A binder at this site must solve a mixed chemical problem: on a largely helical surface, leucines and isoleucines lie among lysines, glutamates and amides, so covering the greasy groups also means accommodating their polar neighbours. The target is the nitrogen fixation protein NifU from Mycoplasmopsis pulmonis, and the binder is a nanobody. Nothing here is measured; every structure and outcome is a computed prediction.

The target sequence is: MTKLNENEKRKLIMKHYEFPINLDKNLDEKTANQIYSSSCADSISIKLEIDKNIVKNISFNGSGCAIFISSTDLLLEQIKNKNIDEVLDIIENYKNMINAKENVKDDKLGNLVIFENVKKHLNRAKCASLTADFIEEKLKKHSS

The starting nanobody is: EVQLVESGGGLVQAGGSLRLSCVASGITLGNYLNAWYRQPPGNERDWVATIIRGITVDADSVKGRFTVSRDNAKNTLYLQMNSLEPEDTATYYCWDLRHNIWGQGTLVTVSS

Co-folded model of the target and the binder:
Amino acid sequence: MTKLNENEKRKLIMKHYEFPINLDKNLDEKTANQIYSSSCADSISIKLEIDKNIVKNISFNGSGCAIFISSTDLLLEQIKNKNIDEVLDIIENYKNMINAKENVKDDKLGNLVIFENVKKHLNRAKCASLTADFIEEKLKKHSS
Amino acid sequence: EVQLVESGGGLVQAGGSLRLSCVASGITLGNYLNAWYRQPPGNERDWVATIIRGITVDADSVKGRFTVSRDNAKNTLYLQMNSLEPEDTATYYCWDLRHNIWGQGTLVTVSS
Repeated sequence: MTKLNENEKRKLIMKHYEFPINLDKNLDEKTANQIYSSSCADSISIKLEIDKNIVKNISFNGSGCAIFISSTDLLLEQIKNKNIDEVLDIIENYKNMINAKENVKDDKLGNLVIFENVKKHLNRAKCASLTADFIEEKLKKHSS
Repeated sequence: EVQLVESGGGLVQAGGSLRLSCVASGITLGNYLNAWYRQPPGNERDWVATIIRGITVDADSVKGRFTVSRDNAKNTLYLQMNSLEPEDTATYYCWDLRHNIWGQGTLVTVSS
């Protein structure tokens, strides 16, 4: 895999933190699912709509560190309009990448490769995995 | 056949403008990461600008002067280069992250 420029990745993370694509400021927090981080006081609300095993509508609102917000935004963009099994496969590969595990399939990661270095630097891998863990749990309950 | 083909390079006076095009065939650029890189004579390939969907970022050396854009209907990536300086002289390459393919490059020469 061609390695992305480090400055490029930093700027992309900051842009998706400052101007997320999948932010919905009108999201009703009382009807949305909440994600909290005990370690960094991050919180977001996620709206996840599934139709016939396809992730149709997905958006978020909330606050948190740059890694948490940007990884949420790009993960949601990567998985929209995909079936549950493909989404779970993307999440598995993403979590393997940020946790420095083997057998990562690059074609499943798409734009998520910009987070490859969270495994190295004061390691924010936990923040980068919060939304992925939540979506994985929700989708597994939906399929069972 | 899968390829990226750059065009629009050439000789331009300092202060001038050029627009580079990168036409993709055999793949669809879509909303995935595409980037422009450049290789000045005798130097390593340097990052210039990147687009994901509608969000763009650029290198500090070209900030405010170059604009990357993408027209998905034409399956084409663009680089608008303004206020060109002799230091911008390089071969410019487009890159598609998803398929890890590069174009063959287009030479831009900026004379003083």

Numbering runs sequentially along each chain and follows no antibody scheme. At the start, the nanobody's CDR1 meets target L4, G110 and N111, its CDR2 lies along the target helix bearing K11, L12, K15 and H16, and its CDR3 reaches target T2, L4 and V113. Each round makes replacements in the best design so far, called the reference.

Round 1 tries D58Q+N100Q. In CDR2, the backbone of D58 hydrogen-bonds to target K11, while N100 in CDR3 only grazes target M1 and T2. According to the structural model, the pair greatly decreases binding, and it is dropped. No reliable pose emerges. Removing a negative charge near a lysine may be costly, but the two replacements cannot be separated.

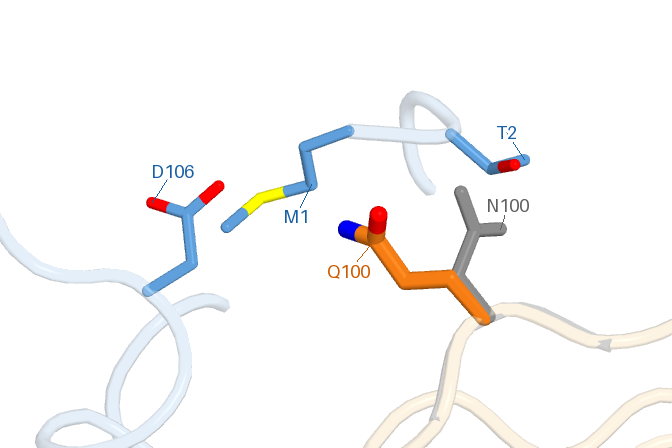
N100Q is laid onto the earlier pose near target M1, T2 and D106, with the old side chain gray, the new one orange and target residues blue. Throughout, dashed lines are the polar contacts of just the one model drawn; only those that persist from model to model count as bonds in the text.

Round 2 tries G54P+H99N, in CDR2 and CDR3, where neither old residue keeps a steady contact with the target. Predicted binding improves, and this becomes the reference. P54 rests on target I21, a contact that binder R53 gives up, and binder N31 gains a backbone hydrogen bond to target N111. N99 stays disengaged. Proline plausibly adds nonpolar surface and stiffens the loop, though neither replacement is tested alone.

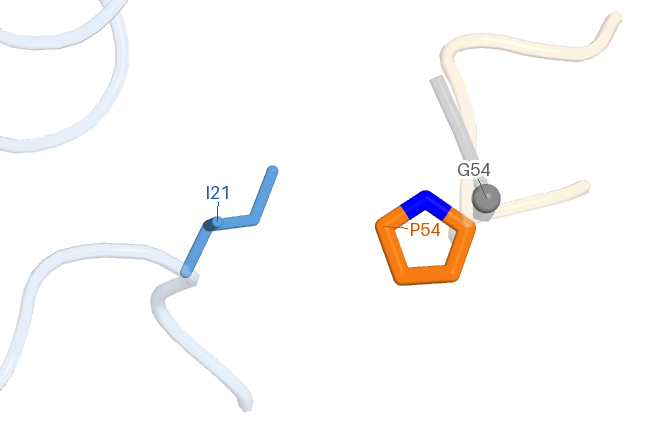
G54P is shown beside target I21.

Round 3 tries Y32A in CDR1, where the tyrosine lies against target G110. Judged against the reference, it confers sharply diminished binding in the model, so tyrosine stays. Alanine merely brushes target N111, and binder N31 loses its hydrogen bond to that residue. Glycine leaves backbone exposed for a ring to cover, and a methyl group is probably too small for the job.

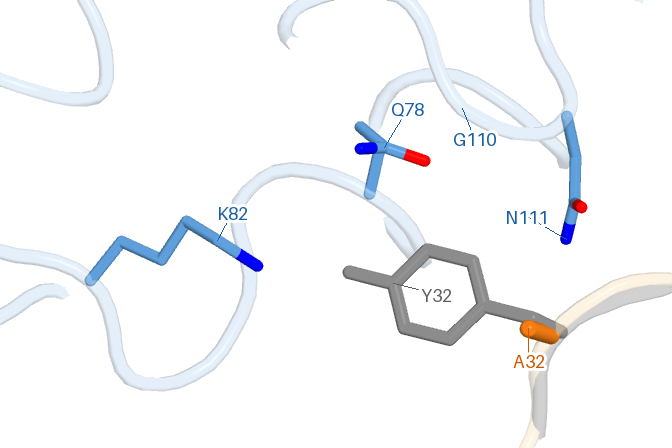
Y32A is shown with target Q78, K82, G110 and N111.

Round 4 tries I52F+R98H. I52 in CDR2 touches target L12 and N111, and R98 in CDR3 skims target D107. The model has this pair decreasing binding greatly, and the reference stands. F52 reaches target H16, L74 and N111, while H98 remains marginal. Binder W47 and R53 gain contacts, but N31, L33 and P54 lose some. The ring may displace its neighbours, although losing the arginine's charge could also matter.

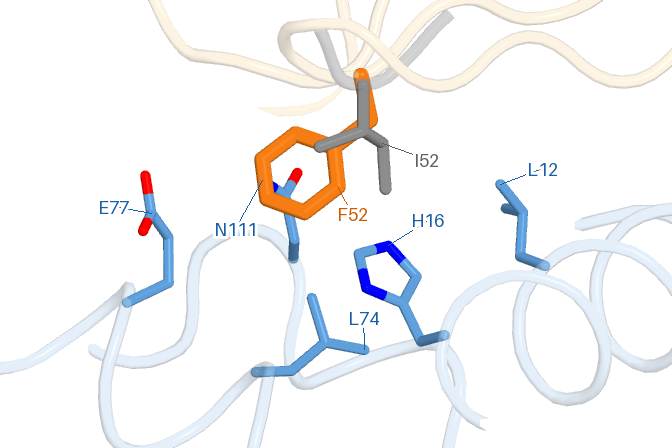
I52F is shown among target L12, H16, L74, E77 and N111.

Round 5 tries L33Y in CDR1. The leucine touches target L4, and its backbone hydrogen-bonds to target N111. Binding with L33Y is predicted to improve, and it is carried forward. Tyrosine keeps the backbone bond, settles among target L12, L74, N111 and I114, and hydrogen-bonds to target H16. Binder N31 and Y32 also gain hydrogen bonds, to target E77 and Q78 respectively. The likely lesson is that a greasy pocket containing a histidine suits a ring with a polar tip.

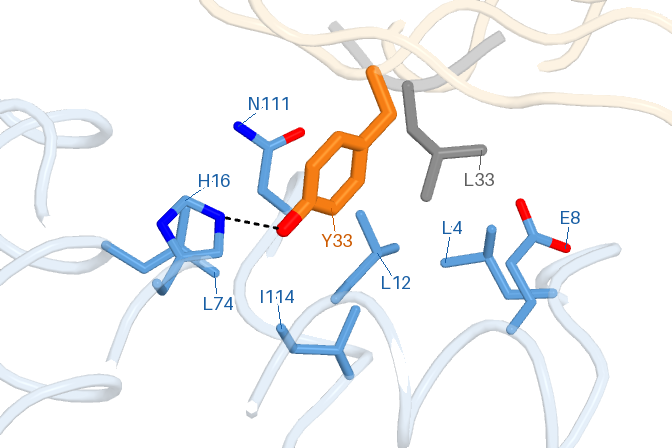
L33Y is shown with target residues including L12, H16, L74, N111 and I114.

Round 6 tries T50R in CDR2, where threonine hydrogen-bonds to target E8 and touches target L12. Against the reference, it confers much weaker predicted binding and is discarded. The model finds no dependable pose. Arginine near a glutamate sounds attractive, but there is probably too little room for so long a side chain.

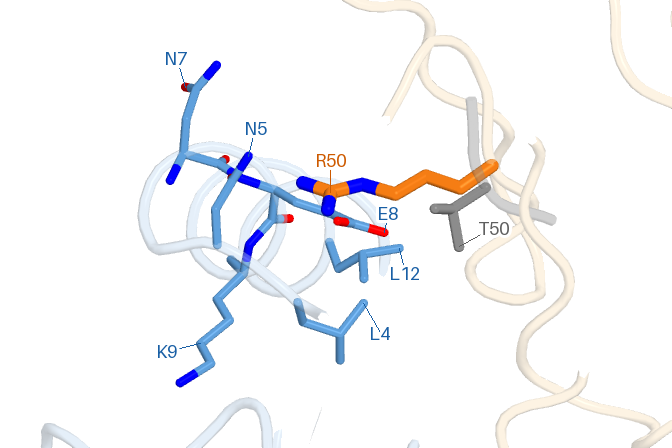
T50R is laid onto the earlier pose near target residues including N5, E8 and L12.

Round 7 tries L97Y in CDR3, where leucine currently touches target G110. According to the model, binding decreases steeply, so leucine stays. Tyrosine lies against target L4 and V113, and although binder Y33 and W47 gain contacts, N31 and Y32 lose their bonds to target E77 and Q78. The larger ring may shift how the whole nanobody sits.

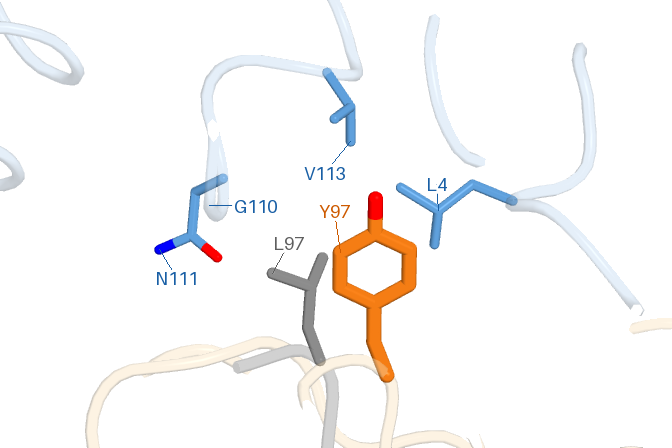
L97Y is shown with target L4, G110, N111 and V113.

Round 8 tries Y33R, replacing the ring that fills the pocket around target L12, L74 and I114 and bonds to target H16. Computed binding worsens greatly, and the reference is unchanged. No trustworthy pose results, presumably because arginine brings a charge into mostly nonpolar surroundings.

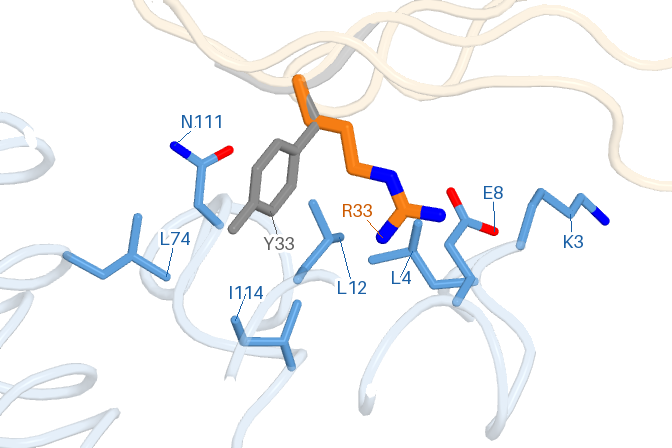
Y33R is laid onto the earlier pose near target residues including L12, L74, N111 and I114.

Round 9 tries I52W, at an isoleucine that now touches target I21. Judged against the reference, it confers improved predicted binding and is kept. Tryptophan spans target H16, I21, L74 and E77. Binder Y32 and Y37 gain contacts with target N111 and N5 respectively, while binder N31 lets go of target E77 and N111. The broad indole probably covers surface that isoleucine cannot reach. Phenylalanine here came with R98H and without Y33, so round 4 is no general verdict on rings at this position.

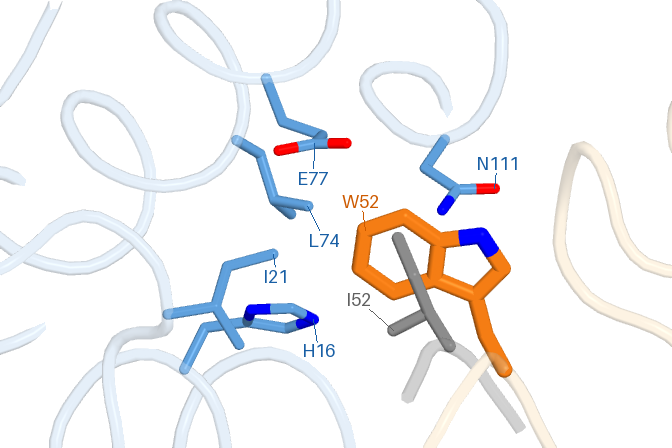
I52W is shown among target H16, I21, L74, E77 and N111.

Round 10 tries Y33V+I55W. Y33 occupies its pocket beside target H16, and I55 in CDR2 leans on target K15 and H16. Modelled binding worsens severely, and neither is kept. The pose is too uncertain to read. Valine would underfill the pocket and cannot offer the hydroxyl, but the bulk of W55 may contribute too.

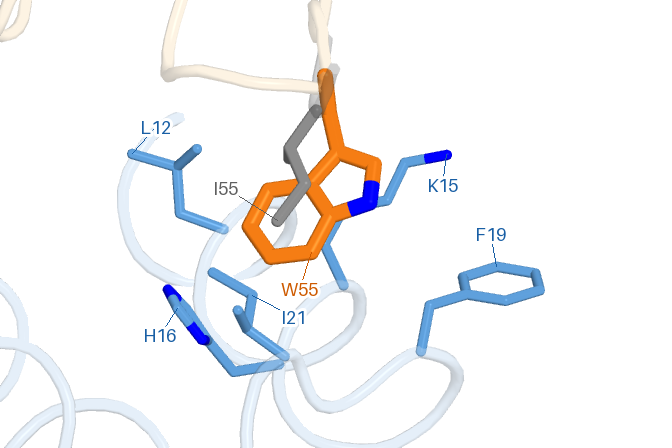
I55W is shown with target L12, K15, H16, F19 and I21.

Round 11 tries Y32R+L97K. Y32 hydrogen-bonds to target Q78 and covers target G110 and N111, while L97 now touches target T2 and V113. Relative to the reference, the pair confers far poorer predicted binding and is set aside. The model cannot place this variant with confidence. Both replacements exchange packing surface for a flexible, charged chain, and either could be responsible.

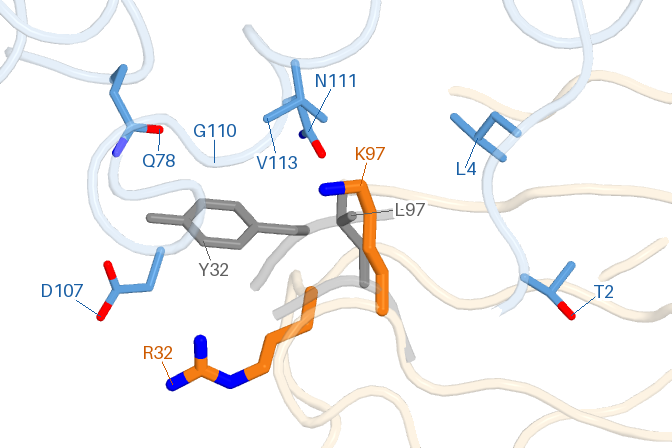
Y32R+L97K is shown with target residues including T2, Q78, G110, N111 and V113.

Round 12 tries L97Y with W52 now present, replacing the leucine against target T2 and V113. The model again predicts a large decrease in binding, and leucine remains. Tyrosine touches target L4, G110 and V113 and hydrogen-bonds to that glycine's backbone, but binder Y32 parts from target Q78, and binder Y37 loses its packing against target E8. In both settings, local gains seem to come at the expense of the wider fit.

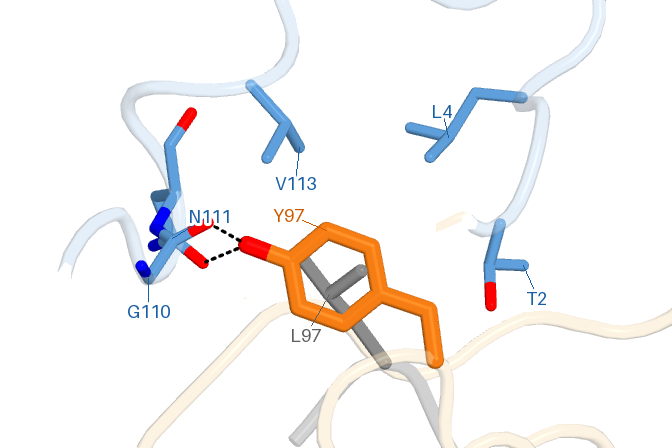
L97Y is shown with target T2, L4, G110, N111 and V113.

Round 13 tries Y32W, at the tyrosine that contacts target Q78, G110 and N111. Predicted binding holds about level, so the reference keeps tyrosine. Tryptophan lies on target D107 and G110, without the hydrogen bond to target Q78. Taken with Y32A, this suggests that a broad ring matters more here than that particular bond.

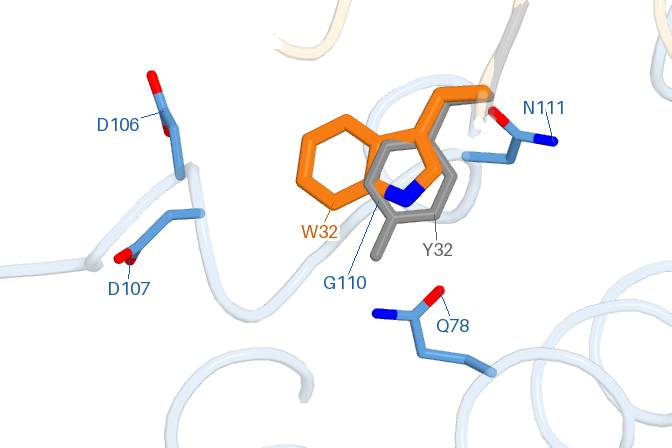
Y32W is shown with target Q78, D106, D107, G110 and N111.

Round 14 tries I55V, shortening the side chain that rests on target K15 and H16. Judged against the reference, it confers diminished binding in the model and is not adopted. Valine keeps only the lysine contact, so isoleucine's extra carbon probably supplies the reach to the histidine.

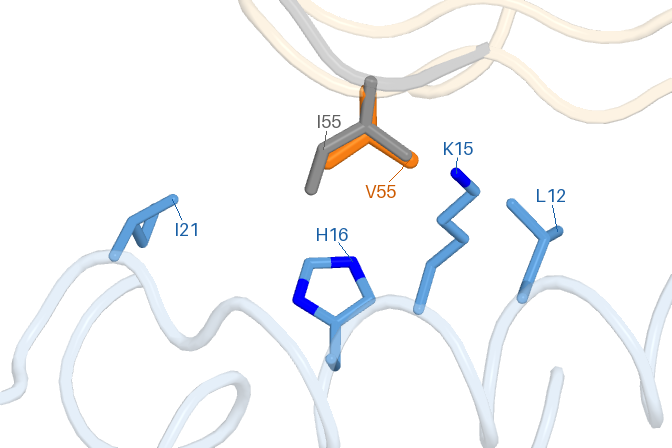
I55V is shown with target L12, K15, H16 and I21.

Round 15 tries Y32M+I55L, replacing the ring at target Q78, G110 and N111 and the isoleucine at target K15 and H16. According to the model, the pair decreases binding, and the reference stands. M32 retains target G110 and N111 but loses Q78, while L55 trades target K15 for I21. Both stay nonpolar, which hints that shape matters, though the cost cannot be assigned to either.

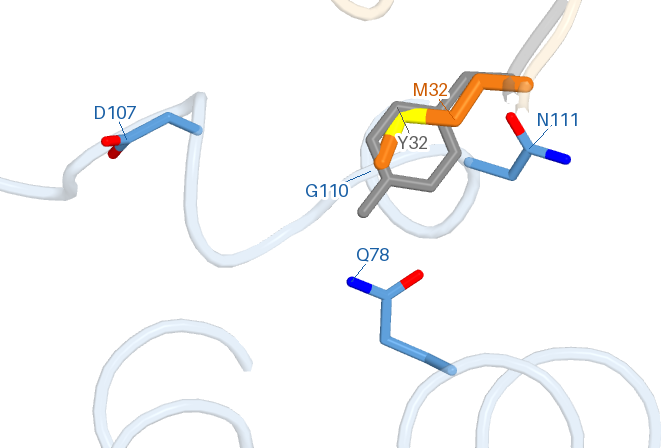
Y32M is shown with target Q78, D107, G110 and N111.

Round 16 tries Y32R+Y33K, at the tyrosines that hydrogen-bond to target Q78 and H16. Binding is predicted to worsen greatly, and both tyrosines stay. There is no reliable pose to inspect, but burying adjacent positive charges where rings were packed is probably expensive.

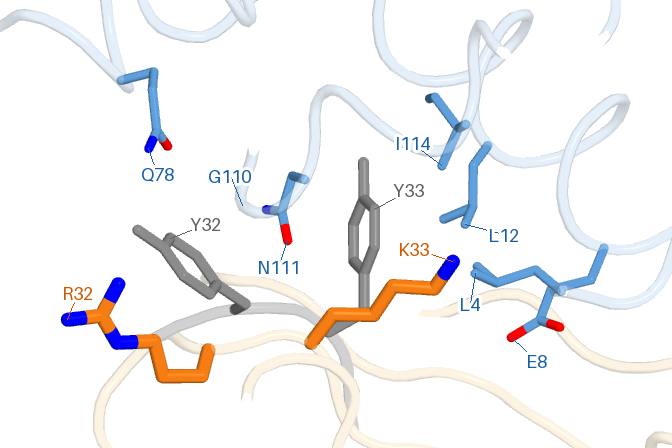
Y32R+Y33K is laid onto the earlier pose near target residues including L12, Q78, G110, N111 and I114.

The best design overall is the reference from round 9, carrying L33Y+I52W+G54P+H99N. It is predicted to bind far better than the start, and its interface is modelled with confidence.

Its sequence is: EVQLVESGGGLVQAGGSLRLSCVASGITLGNYYNAWYRQPPGNERDWVATIWRPITVDADSVKGRFTVSRDNAKNTLYLQMNSLEPEDTATYYCWDLRNNIWGQGTLVTVSS

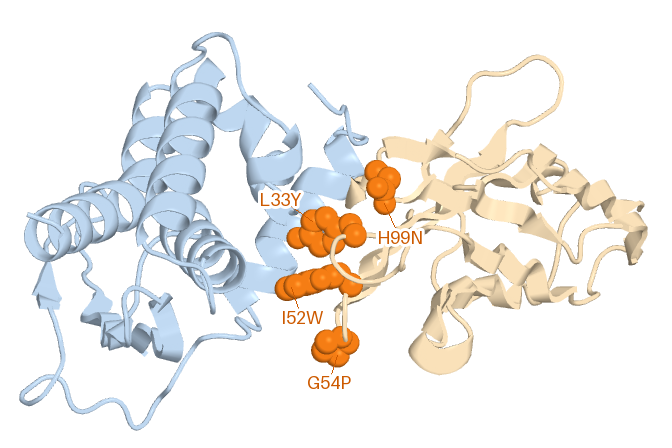
The final complex shows the target in pale blue and the binder in pale orange, with side chains that differ from the start as orange spheres.

The predictions favor an aromatic core on the binder: Y33 filling the pocket at target L12 and I114 while bonding to H16, W52 spanning target H16, I21, L74 and E77, and tyrosine or tryptophan at position 32 over target G110. Around that core they favor moderate aliphatic side chains, with I55 against target K15 and H16 and L97 against target T2 and V113. P54 and N99 are supported only as a pair.

The modelled interface also has binder Y37, W47 and a compact T50 hydrogen-bonding to target E8, binder D58 and D60 engaging target K11, and binder R53 pairing with target E77, while binder V57 and W95 add packing. Most of these positions are never varied, so their importance is inferred from structure. The predictions argue against arginine at 33 or 50, shrinking 32 or 55, and tyrosine at 97. From paired replacements only, they also caution against positive charge at 32 or 97.